A nanobody on the helical face of an ArsR family regulator

The surface covered by the starting nanobody is a patch of helices and an adjoining loop on an ArsR family transcriptional regulator, with exposed hydrophobic side chains bordered by lysines and histidines. All structures and effects described here come from a prediction model, and real binding may differ.

Target sequence: MNKEDVSGLAGLFSGSIAKILDFLLIHKGFDYSKTEIAENSGVGYKTLFDNWDKLKRYGLVKETRTIGRATLYTINQNSPIVKALKKSQHEIMFYDAEIVAQEQVEKGIVLEIKREEVQV

Starting nanobody: EVQLLESGGGLVQPGGSLRLSCAASGRISDLSILAWFRQAPGKERELVSEIYRNGITDYADSVKGRFTISRDNSKNTLYLQMNSLKPEDTAVYYCNALLWEGGKNSSYWGQGTLVTVSS

Predicted structure:
Amino acid sequence: MNKEDVSGLAGLFSGSIAKILDFLLIHKGFDYSKTEIAENSGVGYKTLFDNWDKLKRYGLVKETRTIGRATLYTINQNSPIVKALKKSQHEIMFYDAEIVAQEQVEKGIVLEIKREEVQV
Amino acid sequence: EVQLLESGGGLVQPGGSLRLSCAASGRISDLSILAWFRQAPGKERELVSEIYRNGITDYADSVKGRFTISRDNSKNTLYLQMNSLKPEDTAVYYCNALLWEGGKNSSYWGQGTLVTVSS
């Protein structure tokens, strides 16, 4: 898996919900405003707003606290749906990494020997 | 690109201990999640433990209370302390790093280190 390719849920699904979930799953234990979630997920705020009711309906996010006028949210770690999504995210990332490794083997044995001899 | 190199695997008797290390080529404090996976013969690769940038840890049920994940940012190294080892812990253990950049994530893997738990 390399830097230009999207992996995780967003690697399999092309929708904004996958991007939002990837961000929240990766940053488990932090809470964010909706604006921050949109910015860090790489979606527009309107897109986040349009999808927020679905995230709430399935219990994927939970409110943690309010700071000033901003309500903060985090991934709902106790949700069985969230646990399944996390496992799927990891499996997709692993699968994508295996594809990259196989392509490197097919390109040449010399690259494999150098990696074994000079690994940091 | 982040390069990862595992070490510390070997042969150990049941009930024994090992500590795995994973040296990183980049600053591990910049990585979003660091993790250990394992793959036993004939089985799928599974998550063993992970540590988030904020220090939160998580463990597979099968290793809770026996394994401890930790990191040392000054040495740029991730660790897995494995105590009370069982034959079912026999596997190749892989280091994994996740980097979140600009709304995207990238995953990097080490080549693995073999742990054998056997009499």

Numbering is sequential along each chain, with no antibody scheme. Mutations are always in the nanobody, and the partners they contact belong to the target. At the start, nanobody I33, Y52, L98, W100 and N105 surround target I26. Nanobody E50 hydrogen-bonds to H90, D58 forms a salt bridge with K28, and framework residues cover F94. Each variant is built on, and compared with, the best design so far, the incumbent.

The first variant carries I to V at position 56, S to N at 107 and Y to I at 108, and it ranks worse. Previously I56 rested on target G29, while the other two had little contact. The variant has no reliable pose, so the cause is unclear.

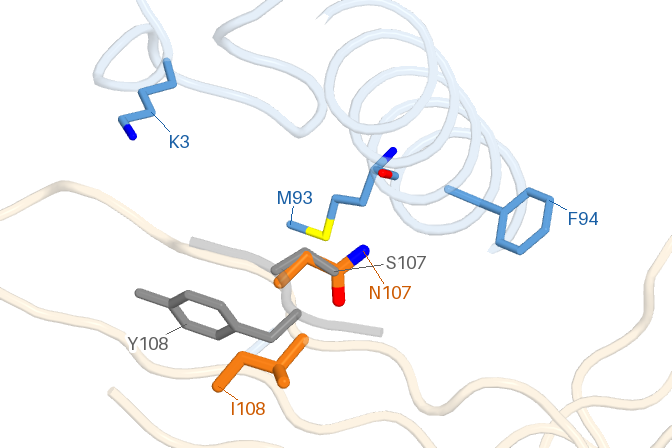
S to N at 107 and Y to I at 108 near target K3, M93 and F94, with old side chains gray, new ones orange and target residues blue. These views use one predicted model apiece and draw its polar contacts as dashes; some don't hold up in repeat predictions, and the text doesn't count them.

Combining E to L at position 50, G to L at 103 and S to V at 107 is predicted to destabilize the complex greatly. Leucine cannot make the hydrogen bond from E50 to target H90, a plausible cost, though no dependable pose emerges to confirm it.

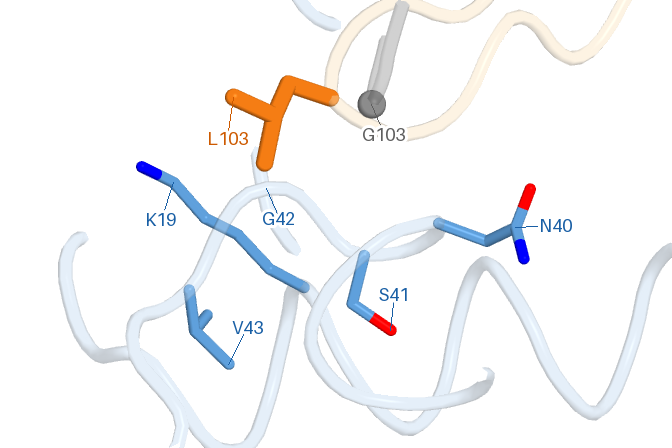
G to L at 103, laid onto the incumbent's pose near target N40, S41 and G42.

With I to F at position 33, D to Q at 58 and N to E at 105, the modelled interaction gets much weaker. The placement is uncertain, but the mutations alter residues that lay against target I26 and remove the charge that paired with K28.

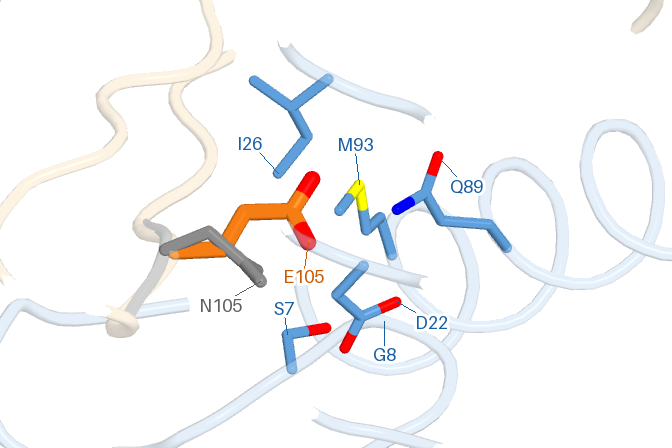
N to E at 105, laid onto the incumbent's pose near target D22, I26 and M93.

L to F at position 98, W to M at 100 and Y to I at 108 give a poorer predicted binder, again without a settled pose. W100 spanned target D22, F23, I26, H27 and N40, and a slender methionine probably cannot cover as much.

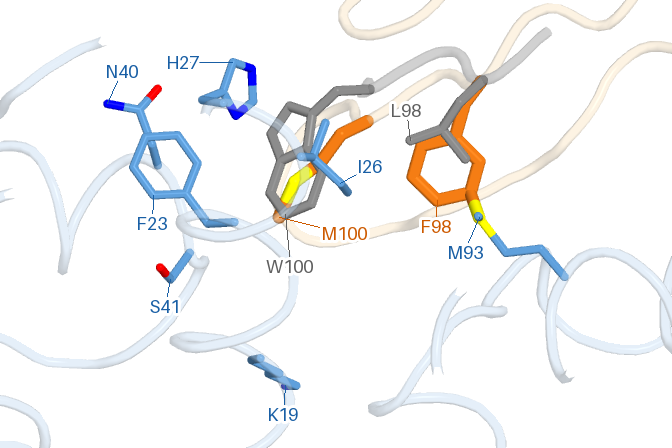
W to M at 100 and L to F at 98 near target F23, I26, H27 and M93.

The next variant has N to S at position 54, N to S at 105 and S to V at 107, and it ranks far better. In CDR2, S54 keeps the contact with target F30, adds G29 and hydrogen-bonds to the K28 backbone. In CDR3, S105 largely releases I26, while V107 packs against V6 and pairs backbones with E4. Nanobody S106 and Y108 also reach K3, and S106 bonds to D5. Engaging the target's N-terminal segment probably helps, though no single mutation can be credited. This becomes the incumbent.

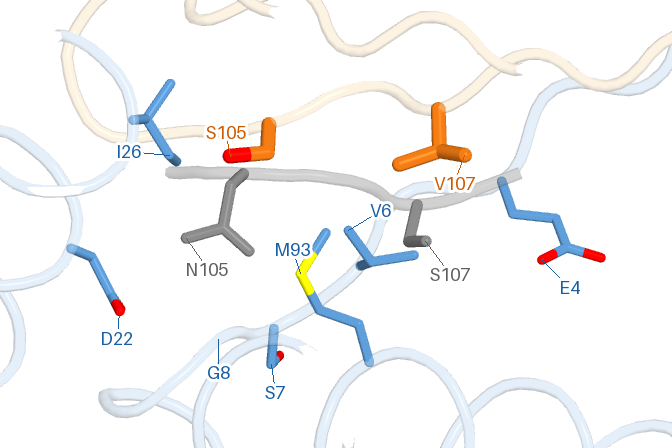
N to S at 105 and S to V at 107 near target E4, V6 and I26.

For I to V at position 33 with E to G at 50, the predicted effect is strongly negative. Valine still touches target I26, but glycine gives up the bond to H90. The pose shifts and contacts with E4, D5 and V6 vanish, suggesting that E50 helps position the whole nanobody.

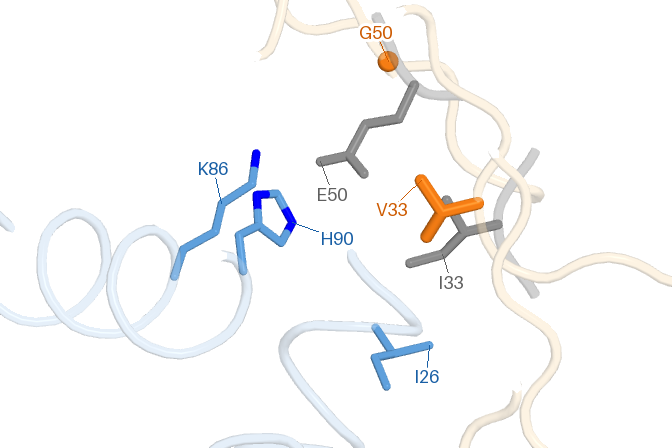
I to V at 33 and E to G at 50 near target I26, K86 and H90.

S to G at position 54, I to S at 56 and V to D at 107 weaken the modelled interaction. Glycine loses the bond to target K28, and aspartate leaves E4 and V6 for A97. S56 bonds to Q77 and new salt bridges reach K86, but in the shifted pose nanobody W100 loses F23, H27 and N40, which may outweigh them.

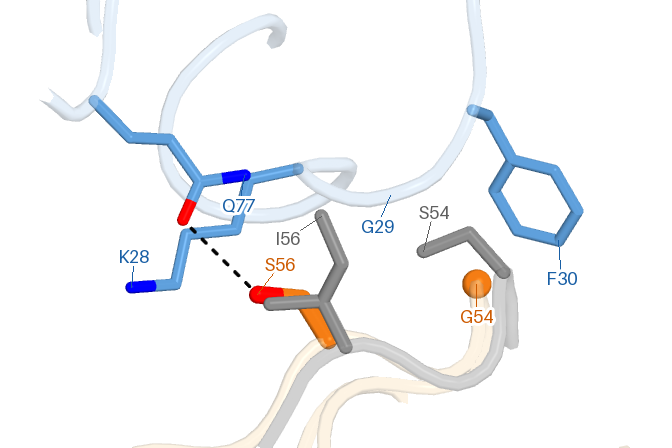
I to S at 56 and S to G at 54 near target K28, G29, F30 and Q77.

A variant with I to F at position 33, Y to Q at 52 and R to G at 53 is a much poorer predicted binder. Phenylalanine trades target I26 for H90, and nanobody E50 loses its bond there. Glutamine keeps K28 but drops I26 and K86, and glycine only grazes F30. Uncovering these hydrophobic residues is a likely cost.

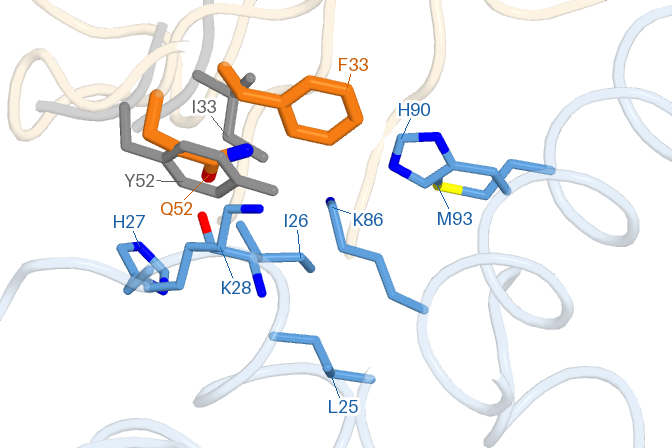
Y to Q at 52 and I to F at 33 near target I26, K28, K86 and H90.

D to G at position 58, L to V at 98 and S to A at 106 rank far worse. No convincing pose remains. The groups that paired with target K28 and D5 are gone and the side chain against I26 and M93 is shorter, but these effects cannot be separated.

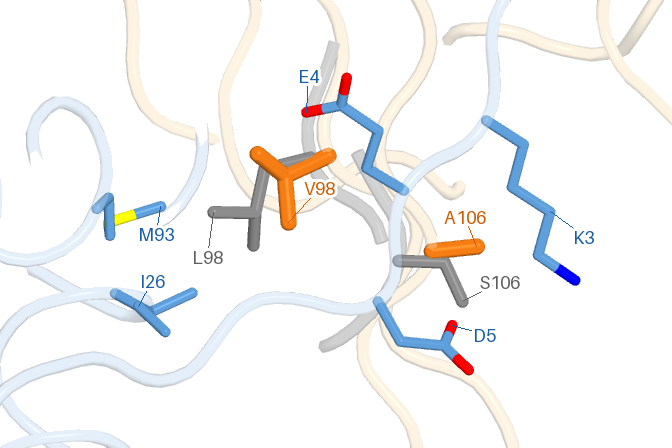
L to V at 98 and S to A at 106, laid onto the incumbent's pose near target D5, I26 and M93.

The predicted effect of Y to V at position 52, G to S at 103 and S to G at 105 is negative. Valine retains only target K28, and position 103 loses its backbone bond to N40. G105 bonds to the V6 backbone, but the nanobody shifts, pulling its L98 off I26 and its W100 off F23.

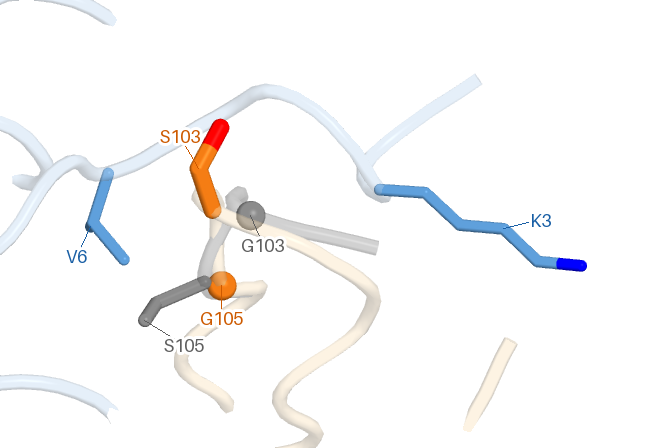
S to G at 105 and G to S at 103 near target K3 and V6, with the incumbent laid onto the new pose.

Together, S to G at position 54, S to N at 105 and V to S at 107 are predicted to destabilize the complex. N105 finds hydrogen bonds to target S7 and M93 in a shifted pose, but the bond from 54 to K28 and the hold of 107 on E4 and V6 disappear. New polar contacts apparently do not compensate.

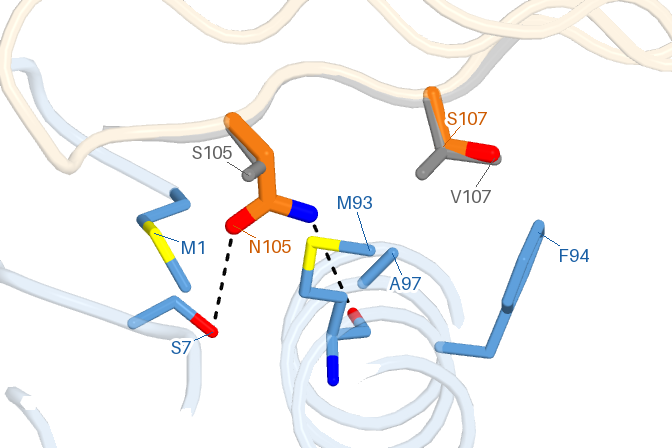
S to N at 105 and V to S at 107 near target S7, M93 and F94, with the incumbent laid onto the new pose.

Pairing I to F at position 33 with G to T at 103 ranks worse. The ring again leaves target I26 for H90, suggesting a poor fit where isoleucine sat. Threonine loses the backbone bond to N40, and nanobody S106 releases D5.

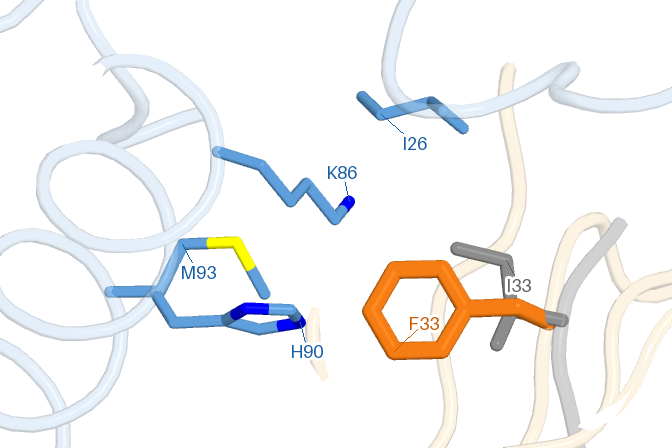
I to F at 33 near target I26, H90 and M93.

The modelled interaction gets weaker with Y to M at position 52, I to L at 56 and Y to V at 108. Methionine preserves packing on target I26 and K28 but lacks the hydroxyl that reached K86. Leucine adds Q77, valine loses K3, and the pose shifts, taking nanobody W100 away from F23 and H27.

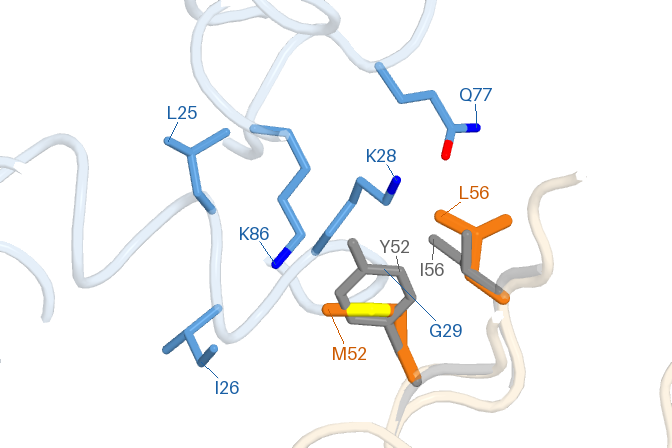
Y to M at 52 and I to L at 56 near target I26, K28, Q77 and K86, with the incumbent laid onto the new pose.

S to N at position 54, S to N at 105 and V to L at 107 yield a poorer predicted binder. The contacts explain little: N54 adds a bond to target G29, N105 engages V6 and M93, and L107 keeps valine's partners. The visible loss is the bond from nanobody E50 to H90.

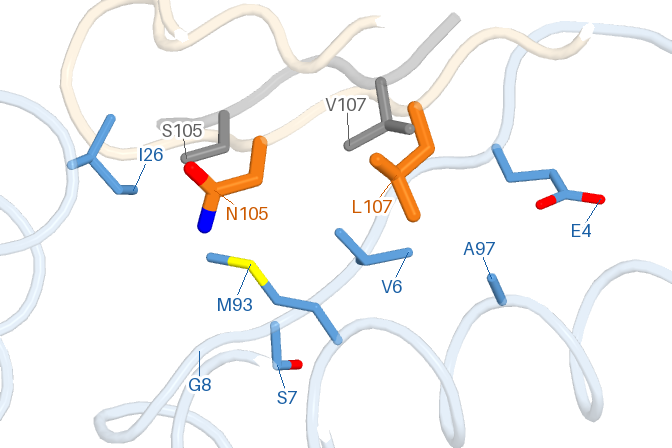
S to N at 105 and V to L at 107 near target E4, V6 and M93.

I to S at position 56 with L to V at 98 is predicted to stabilize the complex. Serine keeps target K28 but drops G29, valine keeps M93 but drops I26, and nanobody S106 and V107 lose contacts with the N-terminal segment, so the gain is not evident from the contacts. Both mutations appeared earlier in losing combinations, which shows how little a group's result says about each member. This variant is the new incumbent.

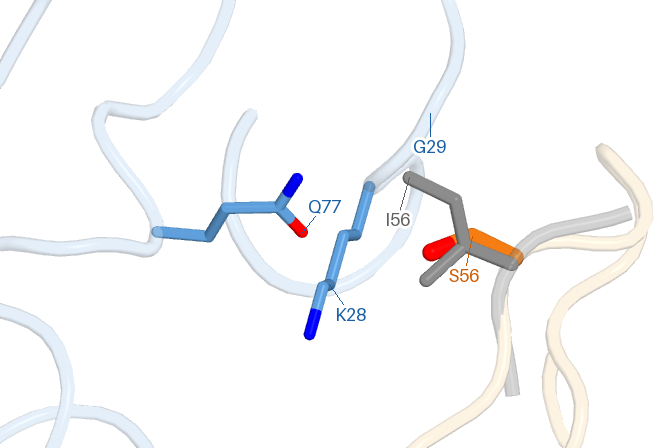
I to S at 56 near target K28, G29 and Q77.

Adding S to N at position 32, G to N at 102 and G to R at 103 makes the modelled interaction stronger. Where serine only brushed target I26, N32 packs against it and hydrogen-bonds to H27. R103 exchanges glycine's backbone bond, by now with S7, for a bond to the E39 backbone and packing on G42. N102 makes no steady contact, so the longer reach at 32 and 103 is the likelier explanation. All three are carried forward.

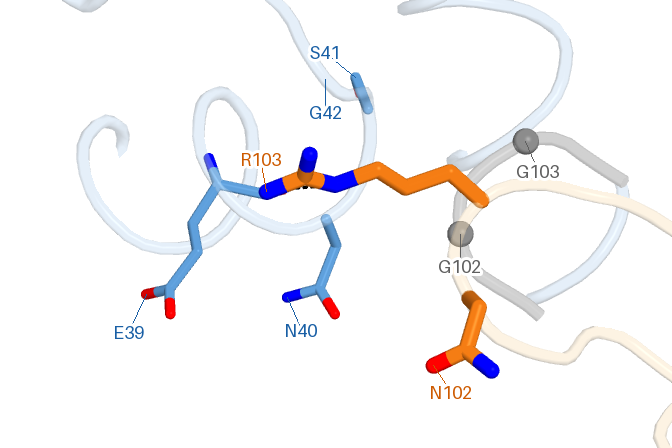
G to R at 103 and G to N at 102 near target E39, N40 and G42, with the incumbent laid onto the new pose.

With S to Q at position 56, V to F at 98 and S to G at 105, the design ranks far worse. Glutamine bonds to target Q77 and phenylalanine regains I26, but glycine loses serine's hydrogen bonds to V6, and nanobody V107 leaves F94. The larger ring may displace CDR3, or glycine may loosen it.

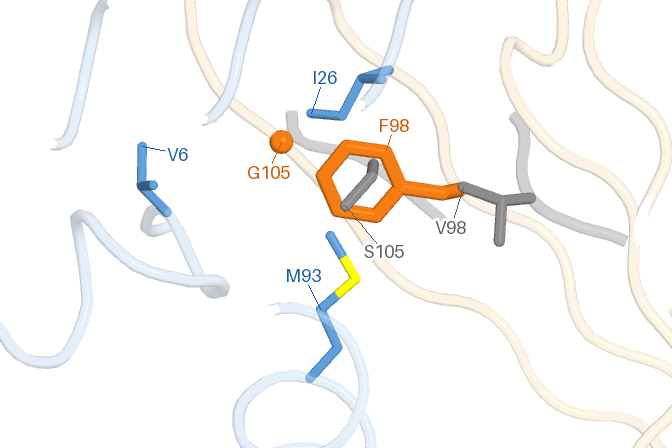
S to G at 105 and V to F at 98 near target V6, I26 and M93.

The best design overall is therefore the incumbent with N32, S54, S56, V98, N102, R103, S105 and V107. It is a far better predicted binder than the start, with a confidently modelled interface.

Final nanobody: EVQLLESGGGLVQPGGSLRLSCAASGRISDLNILAWFRQAPGKERELVSEIYRSGSTDYADSVKGRFTISRDNSKNTLYLQMNSLKPEDTAVYYCNAVLWENRKSSVYWGQGTLVTVSS

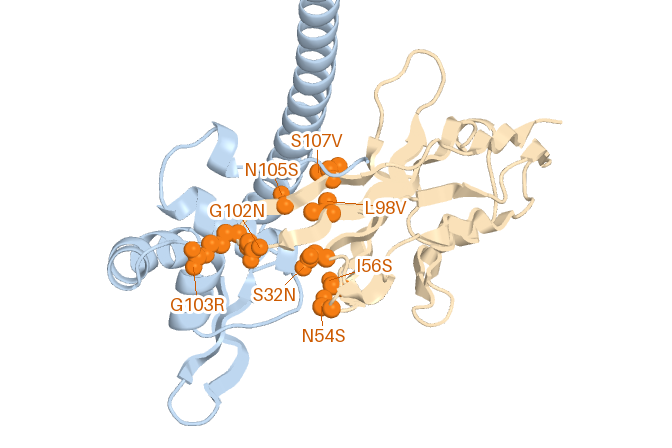
The final complex, with the target pale blue, the nanobody pale orange and side chains that differ from the start as orange spheres.

The predictions favor a binder that encloses target I26, using asparagine at 32, isoleucine at 33, tyrosine at 52 and tryptophan at 100, whose broad ring also covers F23 and H27. Valines at 98 and 107, helped by framework F37 and W109, suit the hydrophobic M93 and F94. Around this core, the favored polar partners are E50 for target H90, D58 for K28, S54 for the K28 backbone and R103 for the E39 backbone, while nanobody E101, S105 and S106 hold the N-terminal segment.

The predictions disfavor variants that remove the acids at 50 or 58, replace the aromatics at 52 or 100, put phenylalanine at 33 or 98, or put glycine at 54 or 105, though each was tested only alongside other mutations. Extra contacts at the rim do not appear to repay a shift that loosens the packing around target F23 and I26.